The binder covered a broad surface of the protein TusC from Alteromonadaceae: a largely hydrophobic helix face edged with acidic residues, the neighbouring strands, and a patch of loops and helix beyond them. Every structure and effect described here came from computational modelling of the interface, and none was confirmed by experiment.

Target sequence: MTSKRIAIINRTAPHGHSQGQEALDMTLVAGSFGQDVGLFFLDDGVFQLLTGQKPDAVLRKNYSKTFAALEFYDIDTLVVCQQSLQARGLTQADLCIPVQVLAPDALREALASFNHIVSF

Starting binder, a three-helix miniprotein of 63 residues: SEARRRFRKRLREILRALRAYKRSGSVDEEKKEMLKDEFFELLDEQDFSEPNLEILEYIKNLQ

Backbone model:
Amino acid sequence: MTSKRIAIINRTAPHGHSQGQEALDMTLVAGSFGQDVGLFFLDDGVFQLLTGQKPDAVLRKNYSKTFAALEFYDIDTLVVCQQSLQARGLTQADLCIPVQVLAPDALREALASFNHIVSF
Amino acid sequence: SEARRRFRKRLREILRALRAYKRSGSVDEEKKEMLKDEFFELLDEQDFSEPNLEILEYIKNLQ
């Protein structure tokens, strides 16, 4: 009946944490069932998207295959918290993909369109 | 929490089953539908979980 929109929130760095993989697992399951998924990166979760220009090249290798899988499932809502980037000295140019960088108010508005929000 | 650990475990089991269908090319459609129903039940259980309530409060107060 009604399509579901699922927001998956990523909050932890890729290295030393399993939550990023768990969020990816949920993304893949939801995508396999044809659900609309939006990915949101806050806090240390923004490090999951760093380009190869950062010291953590090993961590980026782990996420490059993951990232290709996300495009394959036609996931086009990729949001990064502006405050989280600024607090860590990062800009959109530091990220390996095009994303929507949203300030807190816009981030809250984007989330309001989702039926479920799951934090990892 | 124990509830969150069970959620994550079931999620990985569902993903494993779906990957097996994709690799084999042979899909048990009745089983796949049951997995989808279970996925949505698990998702509904997370709506009021402590981690979800905490992140909503964090986002609400983000400046």

At the outset, binder helix 1 lay along target Glu22, Asp25, Met26 and Val29. Helix 2 set its Phe39 among target Ile6, Met26, Val29, Ala30 and Phe33, while helix 3 ran from the strand carrying target Ile117 and Ser119 towards target Asp43 and Arg108. Each round edited the working design, meaning the best so far, and was judged against it.

Round 1 tried R8M/L18H/Y58L/L62M, and the modelled interface deteriorated. Binder Met8 gave up the arginine's salt bridge to target Glu22, and Leu58 lost the tyrosine's hydrogen bond to target Asp43. Binder His18 kept the leucine's partners, while Met62 moved from target Pro104 and Arg108 to Leu42, Cys81 and Gln83. The lost polar contacts may have mattered, but no edit could be blamed alone.

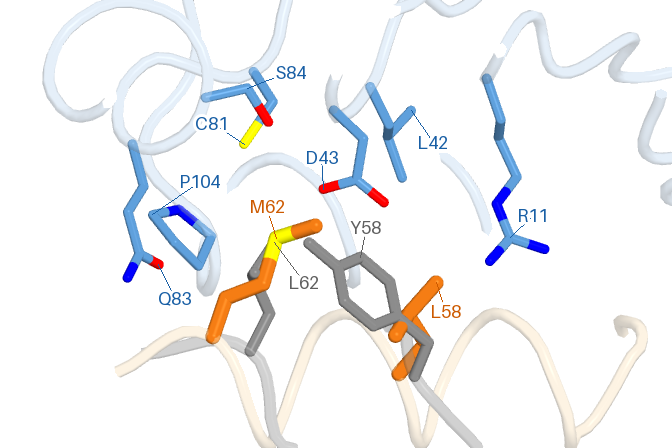
L62M and Y58L are shown near target Arg11, Leu42, Asp43 and Gln83, with old side chains gray, new ones orange and target residues blue. Throughout, dashed lines are the polar contacts of just the one model drawn; the discussion ignores those that don't recur across predictions.

In round 2, L11F was predicted to be beneficial. The phenylalanine in helix 1 lay against target Asp25, Met26 and Val29, just as the leucine had, so its larger ring probably filled the same site more completely. Nearby, binder Arg19 gained a salt bridge to target Asp25. This variant became the working design.

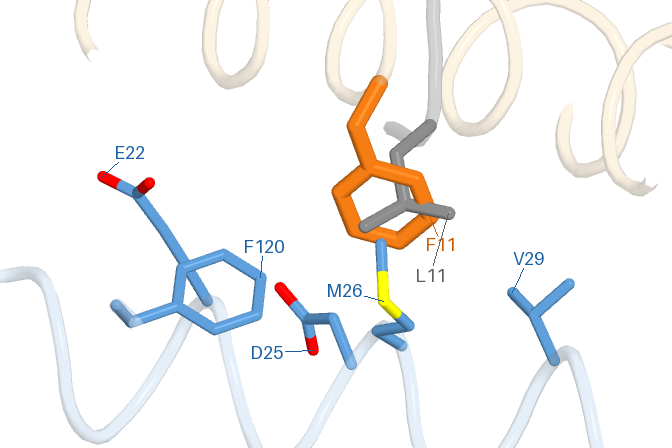
L11F is shown with target Asp25, Met26 and Val29.

The edits of round 3, I55W/Y58R/I59E/L62R, were expected to reduce affinity. All lay in helix 3, where Arg58 and Arg62 found no lasting partners and Glu59 lost the isoleucine's hold on target Arg108 and Leu111. Binder Trp55 left target Ile9 and Ser119 for Leu42, Asp43 and Cys81. The binder shifted position, suggesting that so much added bulk and charge did not fit the original arrangement.

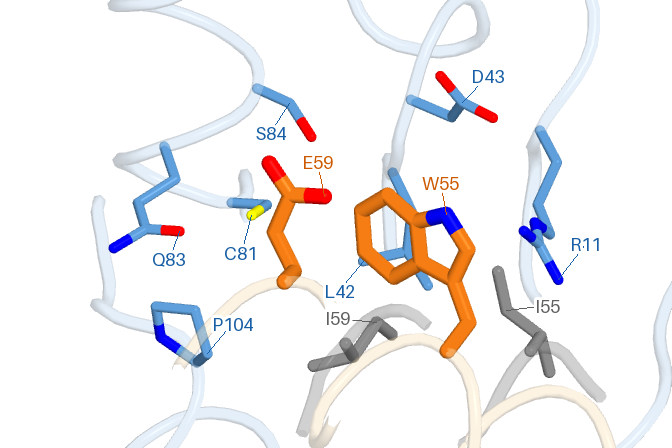
I55W and I59E are shown near target Leu42, Asp43, Gln83 and Pro104, with the old binder laid onto the new pose.

Round 4 introduced K36R/E38Q/I55A/Y58D, a set predicted to be neutral. Binder Ala55 retained only target Arg11 among the isoleucine's partners. Binder Asp58 formed a salt bridge with that arginine but sat near target Asp43, so attraction and repulsion may have offset each other. In helix 2, Arg36 still touched target Phe33, and position 38 stayed out of contact.

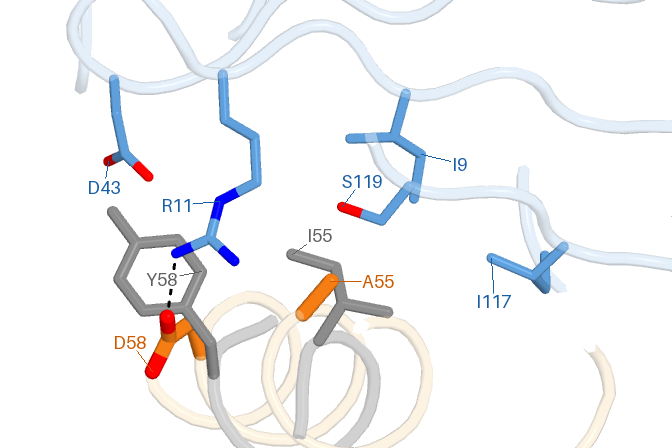
I55A and Y58D are shown with target Ile9, Arg11 and Asp43.

With F11N/L18S/D37A/L56M in round 5, the modelled interface deteriorated sharply. Binder Asn11 reached only target Met26, and Ser18 lost the leucine's packing against target Val29 and Phe33. Small polar side chains probably left this hydrophobic face poorly covered. Binder Ala37 touched nothing on the target, and new contacts from Met56 to target Arg108, Leu111 and Ala112 did not compensate.

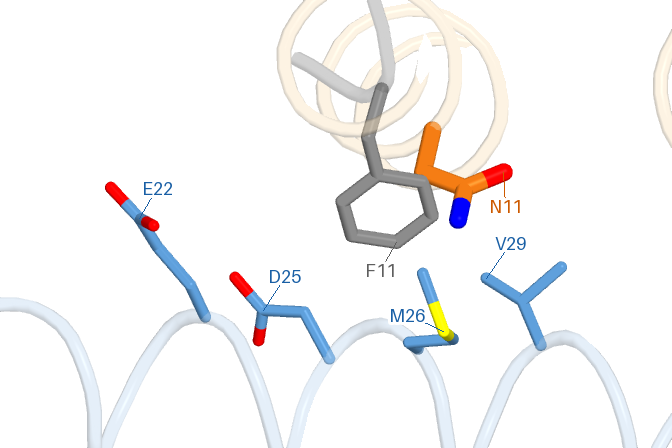
F11N is shown with target Glu22, Asp25, Met26 and Val29.

L15K, in round 6, left the modelled interface about as good as before. The lysine in helix 1 made a salt bridge to target Asp25, but binder Arg19 lost its own bridge to that residue. One ion pair apparently replaced another, a reminder to check what a new contact displaces.

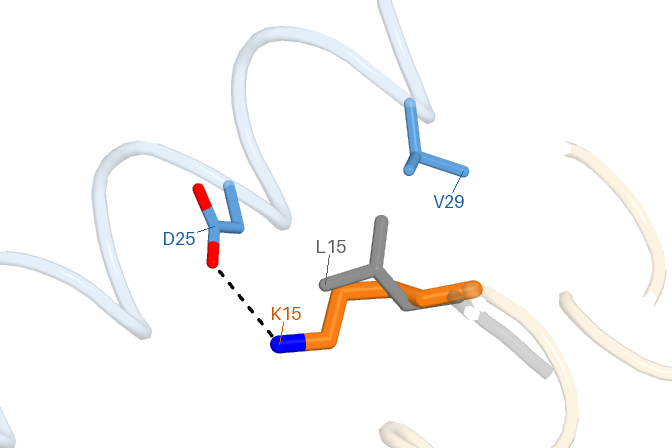
L15K is shown beside target Asp25 and Val29.

Round 7 combined R4D/F7L/D37N/F39Y and was predicted to be deleterious. Binder Asp4 lost the arginine's hydrogen bond to the backbone of target Ser119, and Leu7 lost the ring's contacts with target Met26, Val118 and Phe120. Binder Tyr39 hydrogen-bonded to target Gln35 but left Ile6, Met26 and Ala30, perhaps because its hydroxyl favored a more polar setting. Binder position 37 remained out of contact, making the other edits likelier causes.

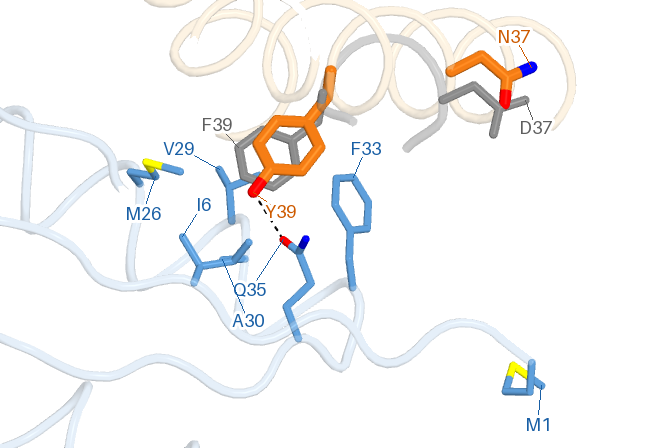
F39Y and D37N are shown with target Met26, Val29, Phe33 and Gln35.

In round 8, K36I/F40M/N52M/N61D was expected to reduce affinity greatly. Binder Ile36 and Met40 kept their predecessors' partners, and Asp61 lost only a glancing contact. Binder Met52 packed against target Leu111 and Ile117, but could not reproduce the asparagine's hydrogen bond to the Ile117 backbone. Binder Arg4 also let go of target Ser119, so weaker attachment along this strand may have contributed.

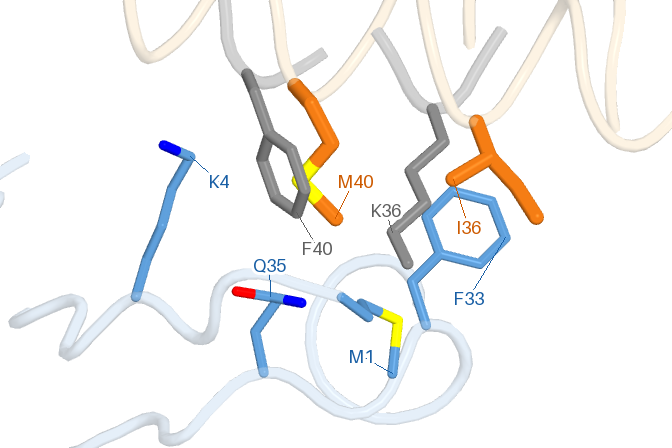
F40M and K36I are shown near target Lys4, Phe33 and Gln35.

Round 9 tested K60D, which was predicted to be neutral. The lysine in helix 3 had hydrogen-bonded to target Arg108 through its backbone, whereas the aspartate formed a salt bridge. Neighbouring binder Ile59 lost its backbone bond to target Arg108 and its packing against Leu111, which may have cancelled the gain.

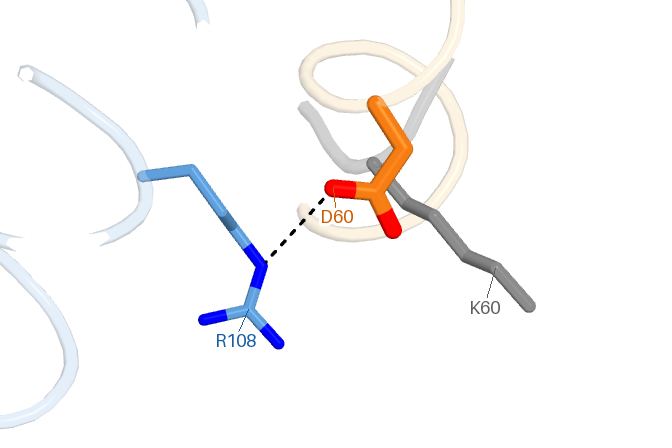
K60D is shown with target Arg108.

R4K, in round 10, was expected to leave affinity much the same. The binder's new lysine only grazed target Ser119 and Phe120, where the arginine had hydrogen-bonded to the Ser119 backbone. That bond therefore seemed to contribute little by itself.

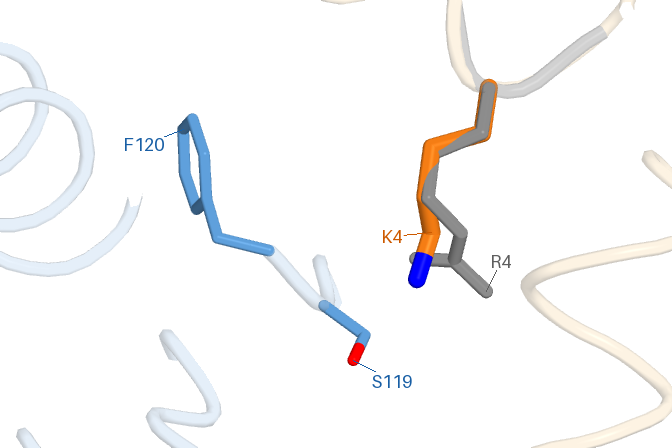
R4K is shown beside target Ser119 and Phe120.

Round 11 brought R8K/L43A/L56V/Y58F, and the modelled interface deteriorated severely. The binder could no longer be placed reliably, so its new contacts were unknown. Previously, binder Arg8 had bonded to target Ser18 and Glu22, Leu43 had packed against target Ile6 and His116, Leu56 had brushed target Ile117, and Tyr58 had hydrogen-bonded to target Asp43. Trimming side chains on all three helices may have removed too much at once.

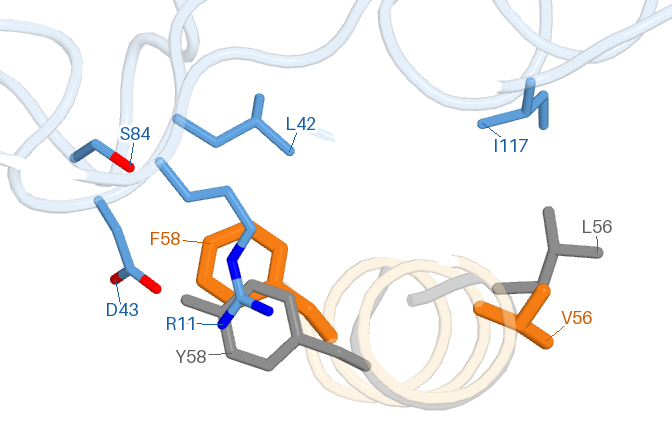
Y58F and L56V are shown with target Arg11, Asp43 and Ile117.

R8Y/F39I/Y58E/K60Q, in round 12, was predicted to be strongly deleterious. Again no trustworthy arrangement emerged. Removing the ring of binder Phe39 plausibly disrupted packing against target Met26, Val29, Ala30 and Phe33, while Tyr8 could not form the arginine's salt bridge to target Glu22. These effects could not be separated from those of the helix 3 edits.

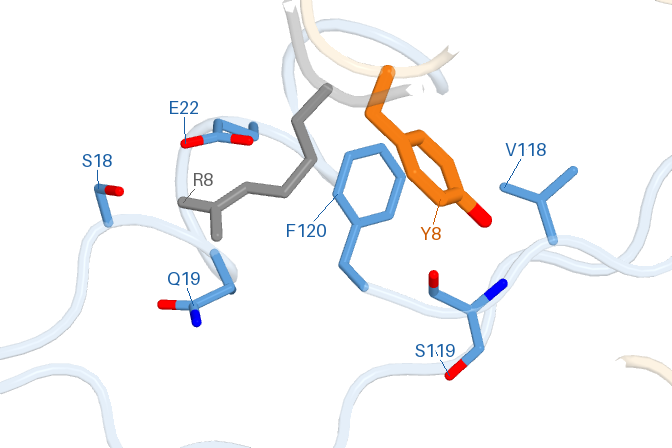
R8Y is shown near target Ser18, Glu22 and Phe120, with the variant laid onto the earlier design's pose.

Round 13 applied R8T/D44L/L56M/Q63L, which was expected to reduce affinity. Binder Thr8 scarcely reached target Glu22, and Leu44 lost the aspartate's salt bridge to target Lys4. Binder positions 56 and 63 had little contact before or after. Giving up ion pairs with little packing in return was a plausible cause.

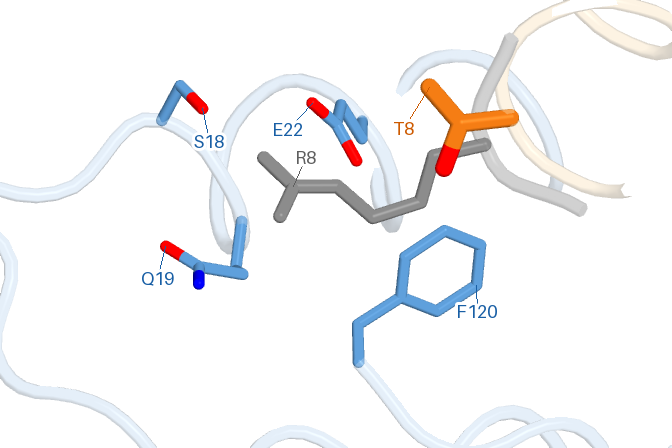
R8T is shown with target Ser18, Gln19, Glu22 and Phe120.

After F7V/F40L/Y58R/K60L in round 14, the modelled interface deteriorated markedly. Binder Val7 and Arg58 made no lasting contact where the aromatic residues had, Leu40 kept target Lys4 but lost Gln35, and binder Leu60 merely packed against target Arg108. The whole binder shifted, making individual contributions hard to read.

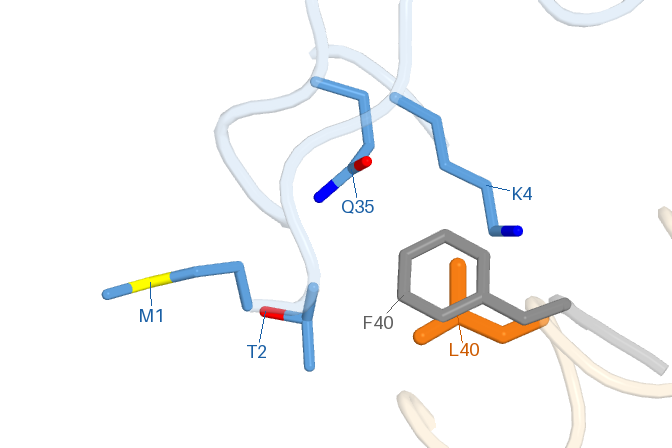
F40L is shown near target Lys4 and Gln35.

In round 15, I55V was predicted to be neutral. Although a carbon shorter, the valine in helix 3 still met target Ile9, Arg11 and Ser119. Together with the alanine of round 4, this suggested that the site tolerated smaller side chains.

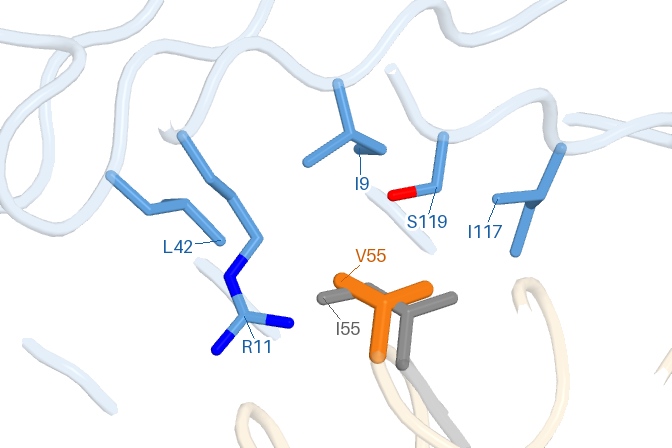
I55V is shown with target Ile9, Arg11 and Ser119.

Round 16 tried K36R/F40L/S49T/Y58D, a combination predicted to be deleterious. Binder Arg36 stayed on target Phe33 and Asp58 paired with target Arg11, much as in the neutral round 4, while binder Thr49 made no contact. This time binder Leu40 lost target Lys4, and binder Phe7 and Arg8 both lost target Phe120. The contacts did not single out a cause.

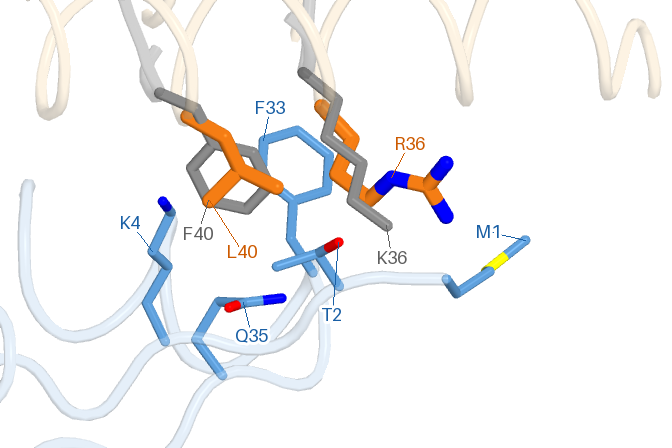
F40L and K36R are shown with target Lys4, Phe33 and Gln35.

F7V came alone in round 17 and was expected to reduce affinity. The short valine lost the ring's contacts with target Met26, Val118 and Phe120, and other helix 1 contacts rearranged. Leucine had also failed to engage in round 7, so this position appeared to need the reach of a large side chain. The edit probably explained part of the larger decline in round 14.

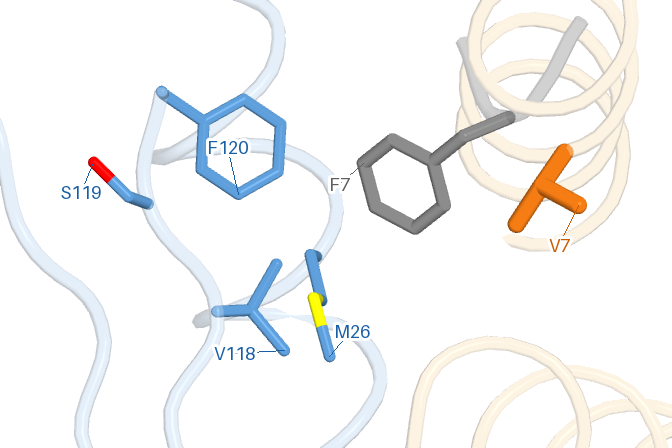
F7V is shown with target Met26, Val118 and Phe120.

Round 18 introduced R8M/K32F/F40L/Y58R, and the modelled interface improved. Binder Phe32 packed against target Phe33, which the lysine had only skimmed, and Met8 lay against target Glu22 and Phe120 without the arginine's polar bonds. Binder Arg58 formed a salt bridge to target Asp43 despite the like charge of Arg11 nearby. Binder Leu40 kept target Gln35, and binder Lys22 gained hydrogen bonds to target Ser32 and Tyr73. The aromatic pairing was an appealing explanation, since the other edits had each appeared in poorer variants, but K32F was never tested alone. All four were carried forward.

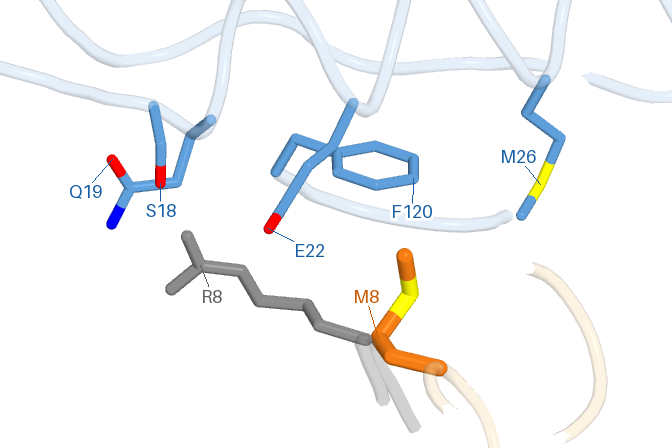
R8M is shown with target Glu22, Met26 and Phe120.

The best design overall thus carried R8M/L11F/K32F/F40L/Y58R, from rounds 2 and 18. Its interface was modelled with confidence and was predicted to be far better than the starting one.

Final sequence: SEARRRFMKRFREILRALRAYKRSGSVDEEKFEMLKDEFLELLDEQDFSEPNLEILERIKNLQ

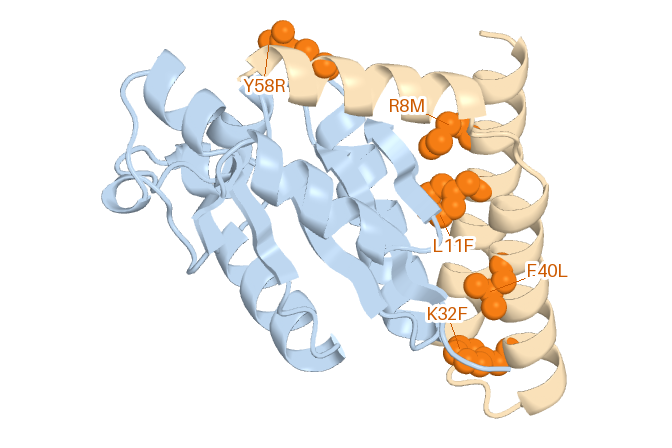
The whole final complex is shown with the target pale blue, the binder pale orange and the side chains that differ from the start as orange spheres.

The predictions favored a binder that covered target Met26, Val29 and Phe33 with large hydrophobic side chains. Single edits supported phenylalanine at binder positions 7 and 11, while combined edits and contacts pointed less directly to binder Phe39, Phe32 and Leu18, and to Leu43 against target Ile6 and His116. Around this core, the best design matched charges: binder Arg19 with target Asp25, binder Asp44 with target Lys4, and binder Arg58 with target Asp43, though that last pairing depended on the accompanying edits. Binder position 8 accommodated a long, flexible arginine or methionine, and helix 3 rested on aliphatic residues at 55, 59 and 62, with room for a smaller one at 55. The predictions argued against shrinking the core residues or making them polar, against loading helix 3 with bulk and charge together, and against counting on a new salt bridge that displaced existing contacts.